Researcher: The target is the DUF4180 domain-containing protein from Actinomycetes.

Target sequence: MSVFVNSQALRSVQDAIDLIGDASYWHQASWVAVRVEDLPAEFFVLSSGVAGEIVQKFAQYGMGLAVVGDVSSYEVSSTPFRDWVRESNRGWQLWFVADVEALEQKRRETGR

Starting minibinder: SNLTREQRREIFKRLQRFDLEVFRQVVKAINAVRKLKEAGASEEEIEAAIEELRQALREAGYSEEEIEEAAEIVREAA

Modelled complex:
């Protein structure tokens, strides 16, 4: 259906669960856009397990997560992270995009 | 209509007890009932939409307990 654009800092997995609830049943969105700066720093450290846990929760409710903004510094400093961004963008669970307009364009192109 | 954040969180906790198929049907019903309310629909029309949810879940084989909880969630959330 639509995109819910999040404006709140997410400090924990519980914050992500609350966001899924609001985006899904309350706003009837199928994608949630979250800015890079609103995600906990551990999201960008793959070994922390935080990103996997959050993405799993979105997937559990049939929702896509779009990380909006510039992740290039993380990509430069971690080859596993760079590979993960590339592979994620080829799927339909997690997307890394520059902005909400890019998210909407990718949704149109993929039919998601 | 004007639920607090805590009320929305409690509704989601109740929804989390269902599988994804029920969850999707309830969300669809919530949206349909909100549209009916915005259009000024009668209470009878709103209840007919909720009955459509009940019938869909019954055809899918869900228990009457699950069906009634789903219907109640729609009434509270829409």
């Amino acid at each position: 259906m639509s995109v819910f654009v999040n404006s709140q800092a997410l400090r924990s997995v519980q914050d992500a669960i609350d966001l899924i609830g609001d985006a899904s049943y309350w706003h009837q969105a199928s994608w949630v856009a979250v800015r890079v700066e609103d995600l906990p720093a551990e999201f960008f450290v793959l070994s922390s397990g935080v990103a996997g846990e959050i993405v799993q929760k979105f997937a559990q409710y049939g929702m896509g997560l779009a990380v909006v903004g510039d992740v290039s510094s993380y990509e430069v400093s971690s080859t596993p992270f760079r590979d993960w961004v590339r592979e994620s963008n080829r799927g339909w669970q997690l997307w890394f995009v520059a902005d909400v307009e890019a998210l909407e364009q990718k949704r149109r192109e993929t039919g998601r | 209509s004007n639920l607090t954040r805590e009320q929305r969180r409690e509704i989601f906790k109740r929804l989390q007890r269902f599988d994804l198929e029920v969850f999707r049907q309830v969300v669809k019903a919530i949206n349909a009932v909100r549209k009916l309310k915005e259009a000024g629909a009668s209470e009878e029309e709103i209840e007919a939409a909720i009955e459509e949810l009940r019938q869909a879940l019954r055809e899918a084989g869900y228990s009457e307990e699950e069906i009634e909880e789903a219907a109640e969630i729609v009434r509270e959330a829409a």

Modeller: None of these binders has been made or assayed, so all structures and outcomes are predictions.

Researcher: The binder's R34 lies against target W26 and hydrogen-bonds to its backbone, while binder A77 touches target Y25. With R34Y and A77S, would this be a poorer binder?

Modeller: Yes, a far poorer one is predicted, so the starting design remains the incumbent. No reliable pose emerges. Losing arginine's hydrogen bond may matter, as may putting polar serine against an aromatic ring.

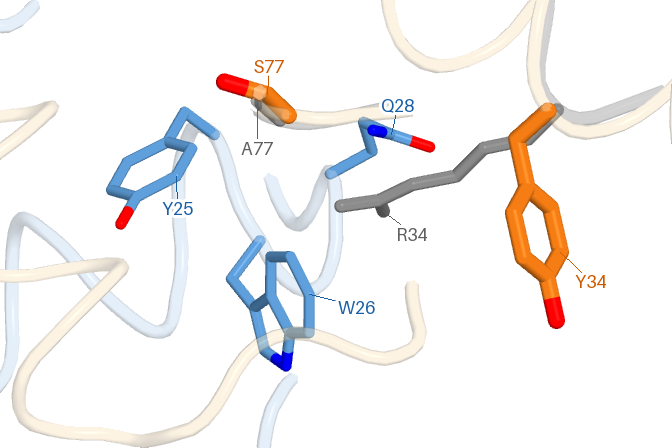
R34Y and A77S overlaid on the earlier pose near target Y25, W26 and Q28, with old side chains gray, new ones orange and target residues blue. Dashes in these pictures mark polar contacts in a single prediction; the text follows the consensus of the predictions, so the two can differ.

Researcher: Binder R8 makes a salt bridge to target D22, a backbone hydrogen bond with Y25 and contact with W26. Binder I11 also meets that tyrosine. Would R8A with I11R disrupt binding?

Modeller: Yes, predicted binding is badly disrupted, and the mutant cannot be placed with confidence. Alanine cannot form the salt bridge, and an arginine one turn along apparently fails to compensate.

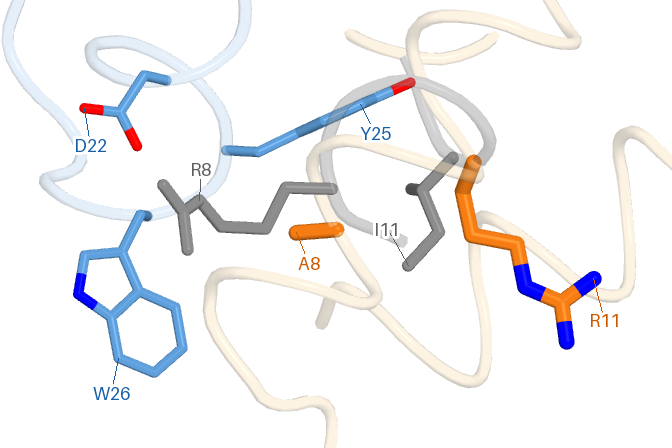
R8A and I11R beside target D22, Y25 and W26.

Researcher: Binder F12 nestles among target I17, I20, G21, Y25 and Y61. Is F12L, with A77F at another contact to target Y25, an upgrade?

Modeller: No, it's a predicted sideways move, and neither change is kept. The pose shifts: binder L12 touches target I17 and Y61, with a backbone hydrogen bond to the latter, while F77 has no consistent partner. Target Y25 loses its hydrogen bond with binder R8 and its contact with I11, which new contacts from binder N2 and L3 may offset.

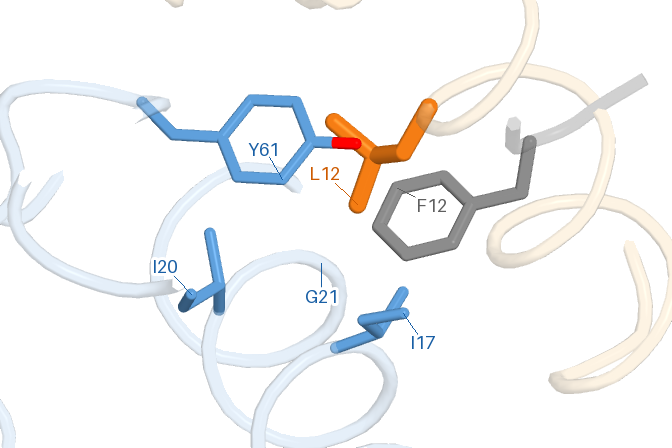
F12L near target I17, I20, G21 and Y61, with the old binder overlaid on the new pose.

Researcher: N31, in the binder's second helix, rests against target Q28. If N31G went in, would the complex be more or less stable?

Modeller: Far more stable, by prediction, and this becomes the incumbent. Glycine only grazes target Q28, which gains a backbone hydrogen bond with binder V27. Removing the side chain probably lets the helix settle closer.

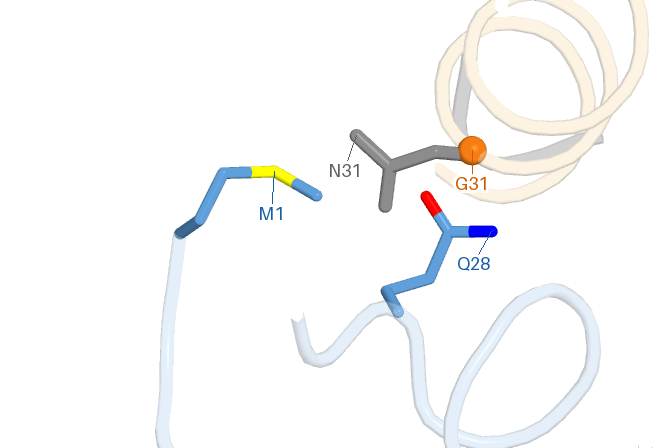
N31G beside target M1 and Q28.

Researcher: Binder V22, in that helix, and Y62, in a loop, make no lasting target contact. Would one anticipate weaker binding with V22M and Y62R?

Modeller: No, one would anticipate better binding, and both join N31G in the incumbent. Neither new residue engages the target consistently, so the contacts don't explain the gain.

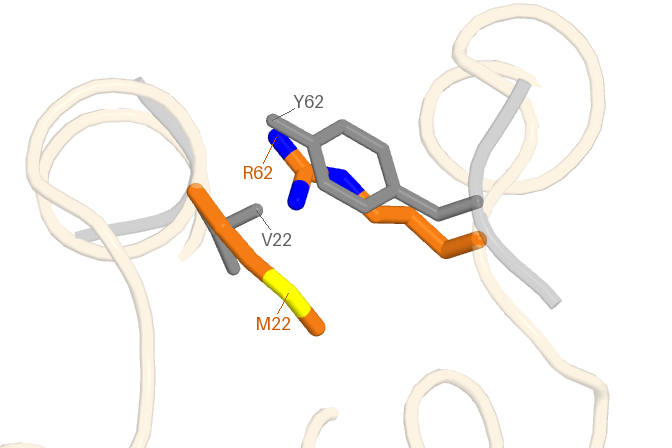
V22M and Y62R, with no target residue close enough to show.

Researcher: Would F12Y alone, in the binder position surrounded by target I17, I20, G21, Y25 and Y61, bind better or worse than the incumbent?

Modeller: Far worse, the prediction says, with no dependable pose. This largely nonpolar hollow accepts leucine in the earlier mutant, but seems to lack room or a partner for tyrosine's hydroxyl.

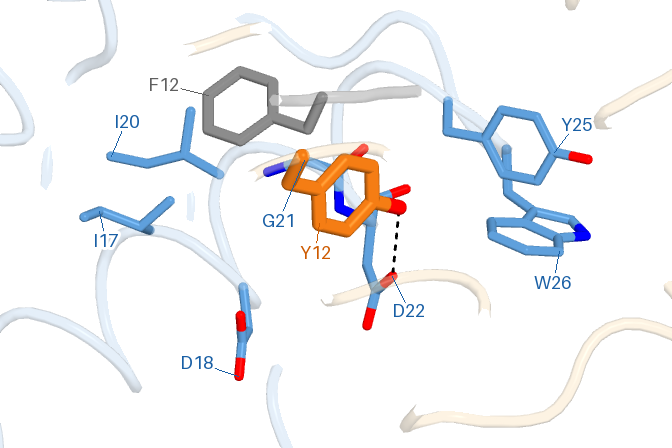
F12Y among target I17, I20, G21 and Y25.

Researcher: Binder G31 just brushes target Q28, and binder R62 has no regular target partner. Suppose G31N and R62Y restored the originals. Would the binder be poorer?

Modeller: Yes, it is expected to be much poorer. Asparagine again presses on target Q28, while binder Y62 stays unengaged. The effect of N31G alone makes asparagine the likelier cause: extra contact need not mean a better fit.

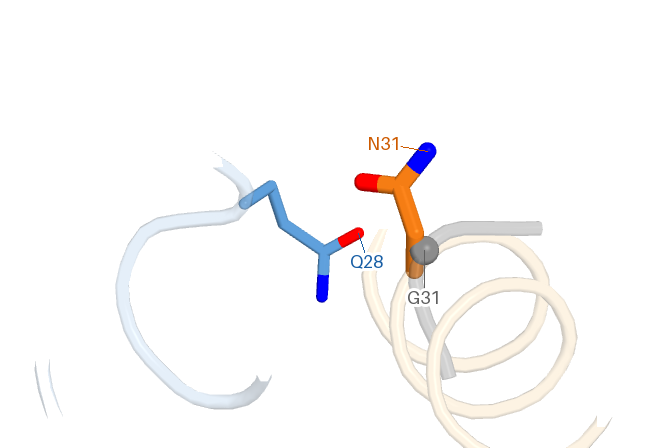
G31N next to target Q28.

Researcher: In the binder's first helix, I11 touches target Y25, and Q16 leans on and hydrogen-bonds to target Y61. Would I11A with Q16M disrupt binding?

Modeller: Yes, modelled binding suffers greatly. Alanine meets target Y25 and W26, and methionine meets I17 and Y61 without the hydrogen bond. Despite a new salt bridge from binder R5 to target D15, target Y25 loses interactions with binder R8 and V27. The losses plausibly outweigh the gains.

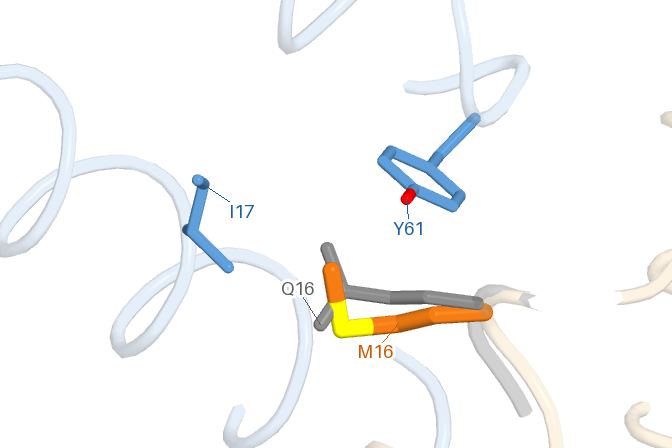
Q16M beside target I17 and Y61.

Researcher: Binder L15 sits against target Y25, and binder G31 skims target Q28. Is L15V with G31R an upgrade?

Modeller: No, it's a steep predicted downgrade, with no trustworthy pose. Arginine may crowd the close approach that glycine allows, and valine may fall short of the tyrosine.

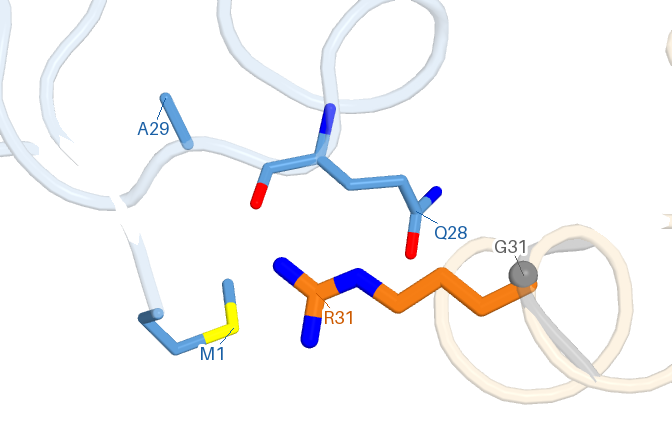
G31R overlaid on the earlier pose near target M1, Q28 and A29.

Researcher: R8Y replaces the binder's link to target D22, Y25 and W26, and L15I reshapes another contact with Y25. Would that complex be more or less stable?

Modeller: Much less stable, as computed, and its geometry is uncertain. Tyrosine has no positive charge to offer target D22, though isoleucine's different branching could also hurt.

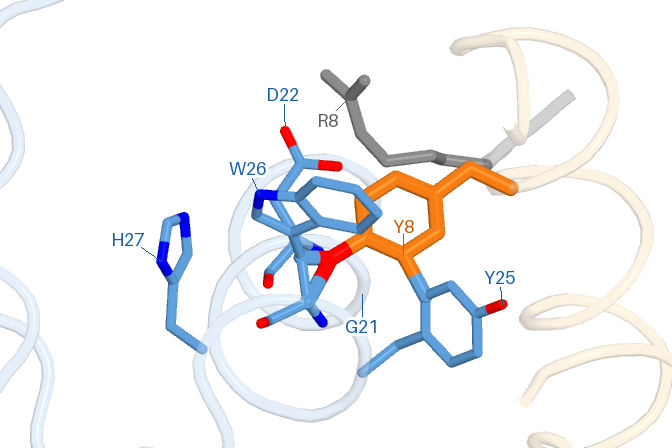
R8Y near target D22, Y25 and W26.

Researcher: Would one anticipate weaker binding from L15I with Q16V, where the binder meets target Y25 and Y61, respectively?

Modeller: Yes, far weaker binding is anticipated, with no clear placement. Valine cannot supply glutamine's hydrogen bond, and adjacent beta-branched residues may destabilize the helix.

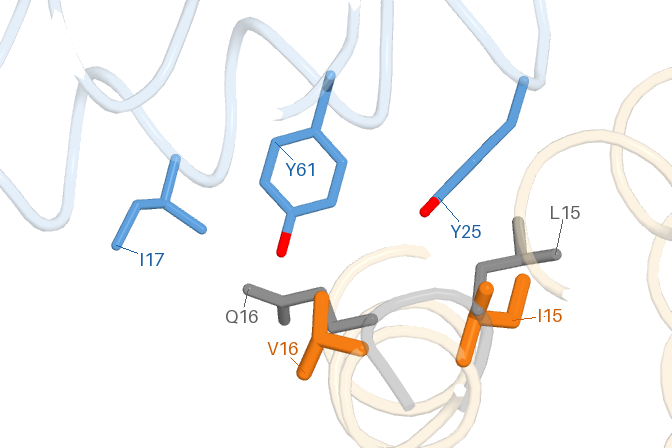
L15I and Q16V beside target I17, Y25 and Y61.

Researcher: Binder V27 touches target Y25 and has that backbone hydrogen bond with Q28. Would V27Y, plus F12Y in the nonpolar hollow, bind better or worse?

Modeller: Far worse than the incumbent, by prediction, and the pose is unresolved. F12Y is already damaging alone, so this says little about V27Y.

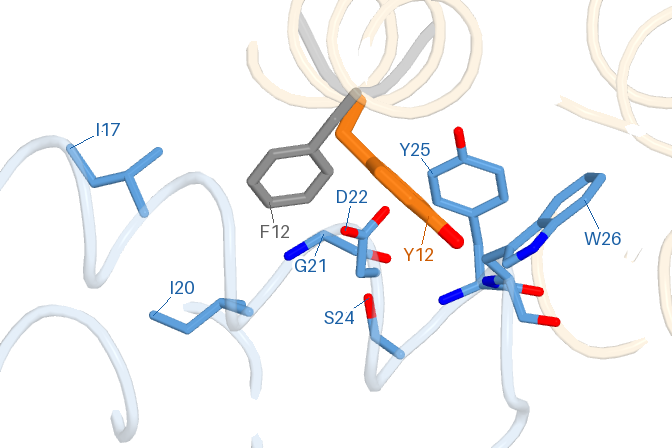
F12Y overlaid on the earlier pose among target I17, I20, G21 and Y25.

Researcher: Binder Q16 and L20 both contact target Y61. Suppose Q16M and L20E were present. Would this become a poorer binder?

Modeller: Yes, a much poorer one is predicted. Methionine lies against target I17 and Y61, but glutamate leaves that ring and only skirts A59, Q60 and G62. A charged group probably cannot replace leucine's nonpolar cover, and glutamine's hydrogen bond is gone too.

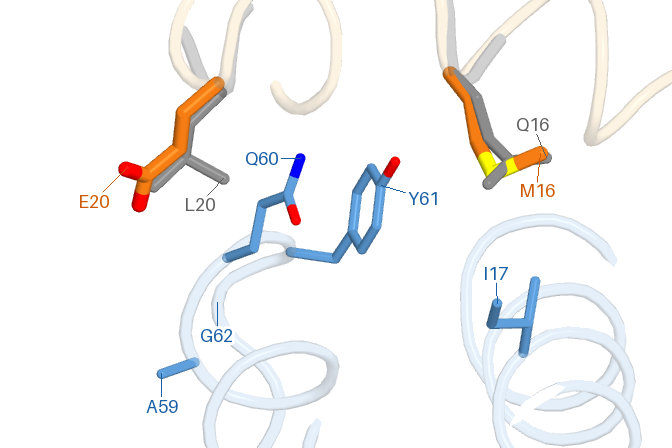
Q16M and L20E near target I17, A59, Q60, Y61 and G62.

Researcher: I30, in the binder's second helix, rests on target Y25. Would I30Q, with Q16M at the contact to target Y61, disrupt binding?

Modeller: Yes, severe disruption is expected. Methionine again touches target I17 and Y61. The new glutamine still meets target Y25 and hydrogen-bonds to Q28, as binder R34 now does. However, target Y25 loses interactions with binder R8, I11 and F12, suggesting that new hydrogen bonds don't repay a looser grip on it.

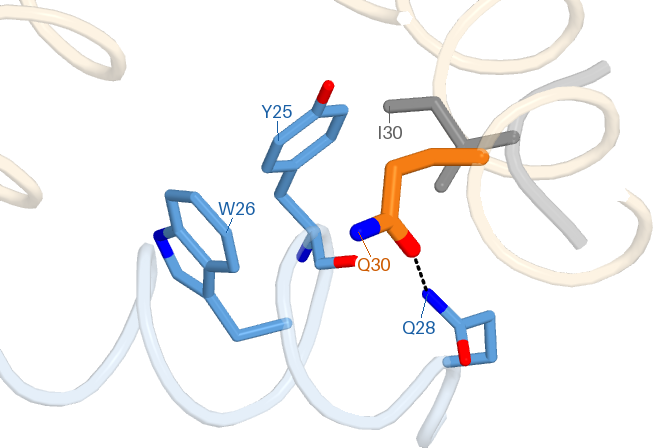
I30Q beside target Y25, W26 and Q28.

Researcher: Binder L15 and, from the fourth helix, A77 both flank target Y25. Is L15S with A77I an upgrade?

Modeller: No, it's a large computed downgrade, without a credible pose. Serine likely strips nonpolar cover from the ring, and a bulkier residue at 77 doesn't rescue it.

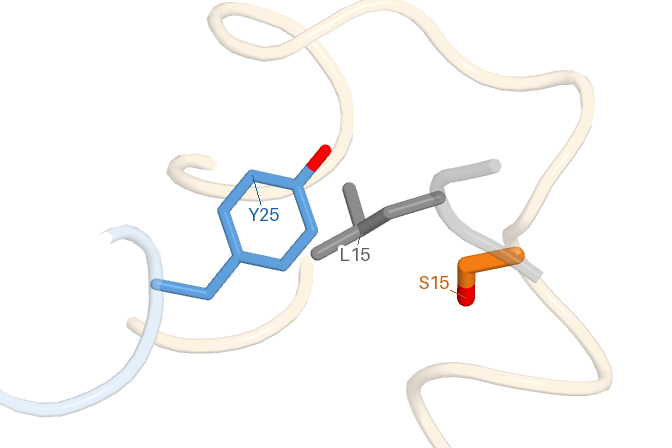
L15S next to target Y25.

Researcher: Binder R9 forms a salt bridge with target D18. If R9M went in, along with L15D at the contact to target Y25, would the complex be more or less stable?

Modeller: Far less stable in the prediction, which offers no convincing arrangement. Methionine forfeits the charge pair, and burying aspartate against the ring is probably costly. The incumbent still carries just N31G, V22M and Y62R.

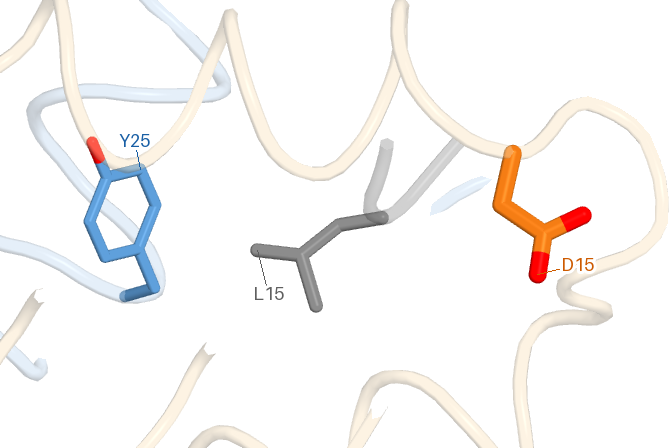
L15D overlaid on the earlier pose beside target Y25.

Researcher: L3, in the binder's opening loop, touches target W26, while binder R5 has no stable target contact. Would one anticipate weaker binding with L3K and R5K?

Modeller: No, better binding is anticipated, and both are kept. Binder K3 still lies on target W26, K5 lightly touches target D18, and L20 gains contact with target G62. Lysine may suit this acidic neighbourhood while its carbon chain covers the tryptophan, though neither change is assessed alone.

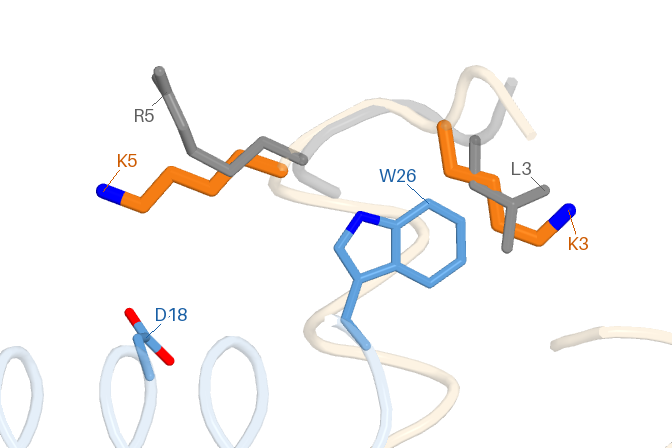
L3K and R5K near target D18 and W26.

Researcher: Which design is best overall?

Modeller: The one carrying L3K, R5K, V22M, N31G and Y62R. It is predicted to bind far better than the start, with a confidently modelled interface.

Its sequence: SNKTKEQRREIFKRLQRFDLEMFRQVVKAIGAVRKLKEAGASEEEIEAAIEELRQALREAGRSEEEIEEAAEIVREAA

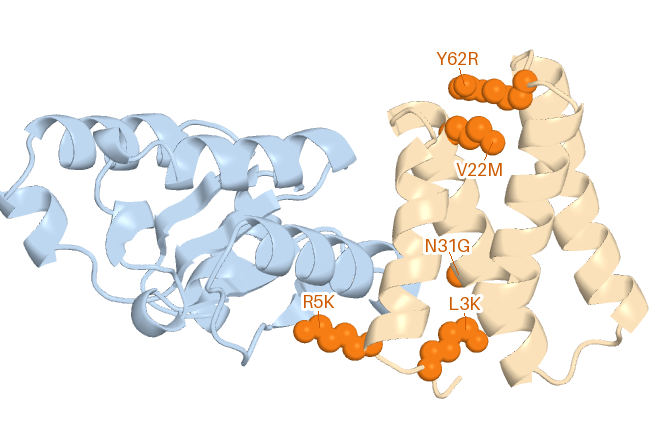
The final complex, with the target pale blue, the binder pale orange and side chains that differ from the start as orange spheres.

Researcher: What does this target want from a binder?

Modeller: The predictions favor nonpolar cover for two target tyrosines. Binder I11, F12, L15, V27, I30 and A77 surround target Y25, while binder F12, L20 and F23 meet target Y61, with Q16 adding a hydrogen bond. Alongside, they favor binder arginines at 8 and 9 for target D22 and D18, and at 34 for target W26.

The clearest single lessons are glycine at binder position 31 and no tyrosine at 12. Lysines at 3 and 5 help as a pair, as do M22 and R62. The predictions also argue against removing those interface arginines, replacing binder L15 or Q16, or putting polar groups into the nonpolar cover, although that evidence comes from paired changes whose separate effects are unknown.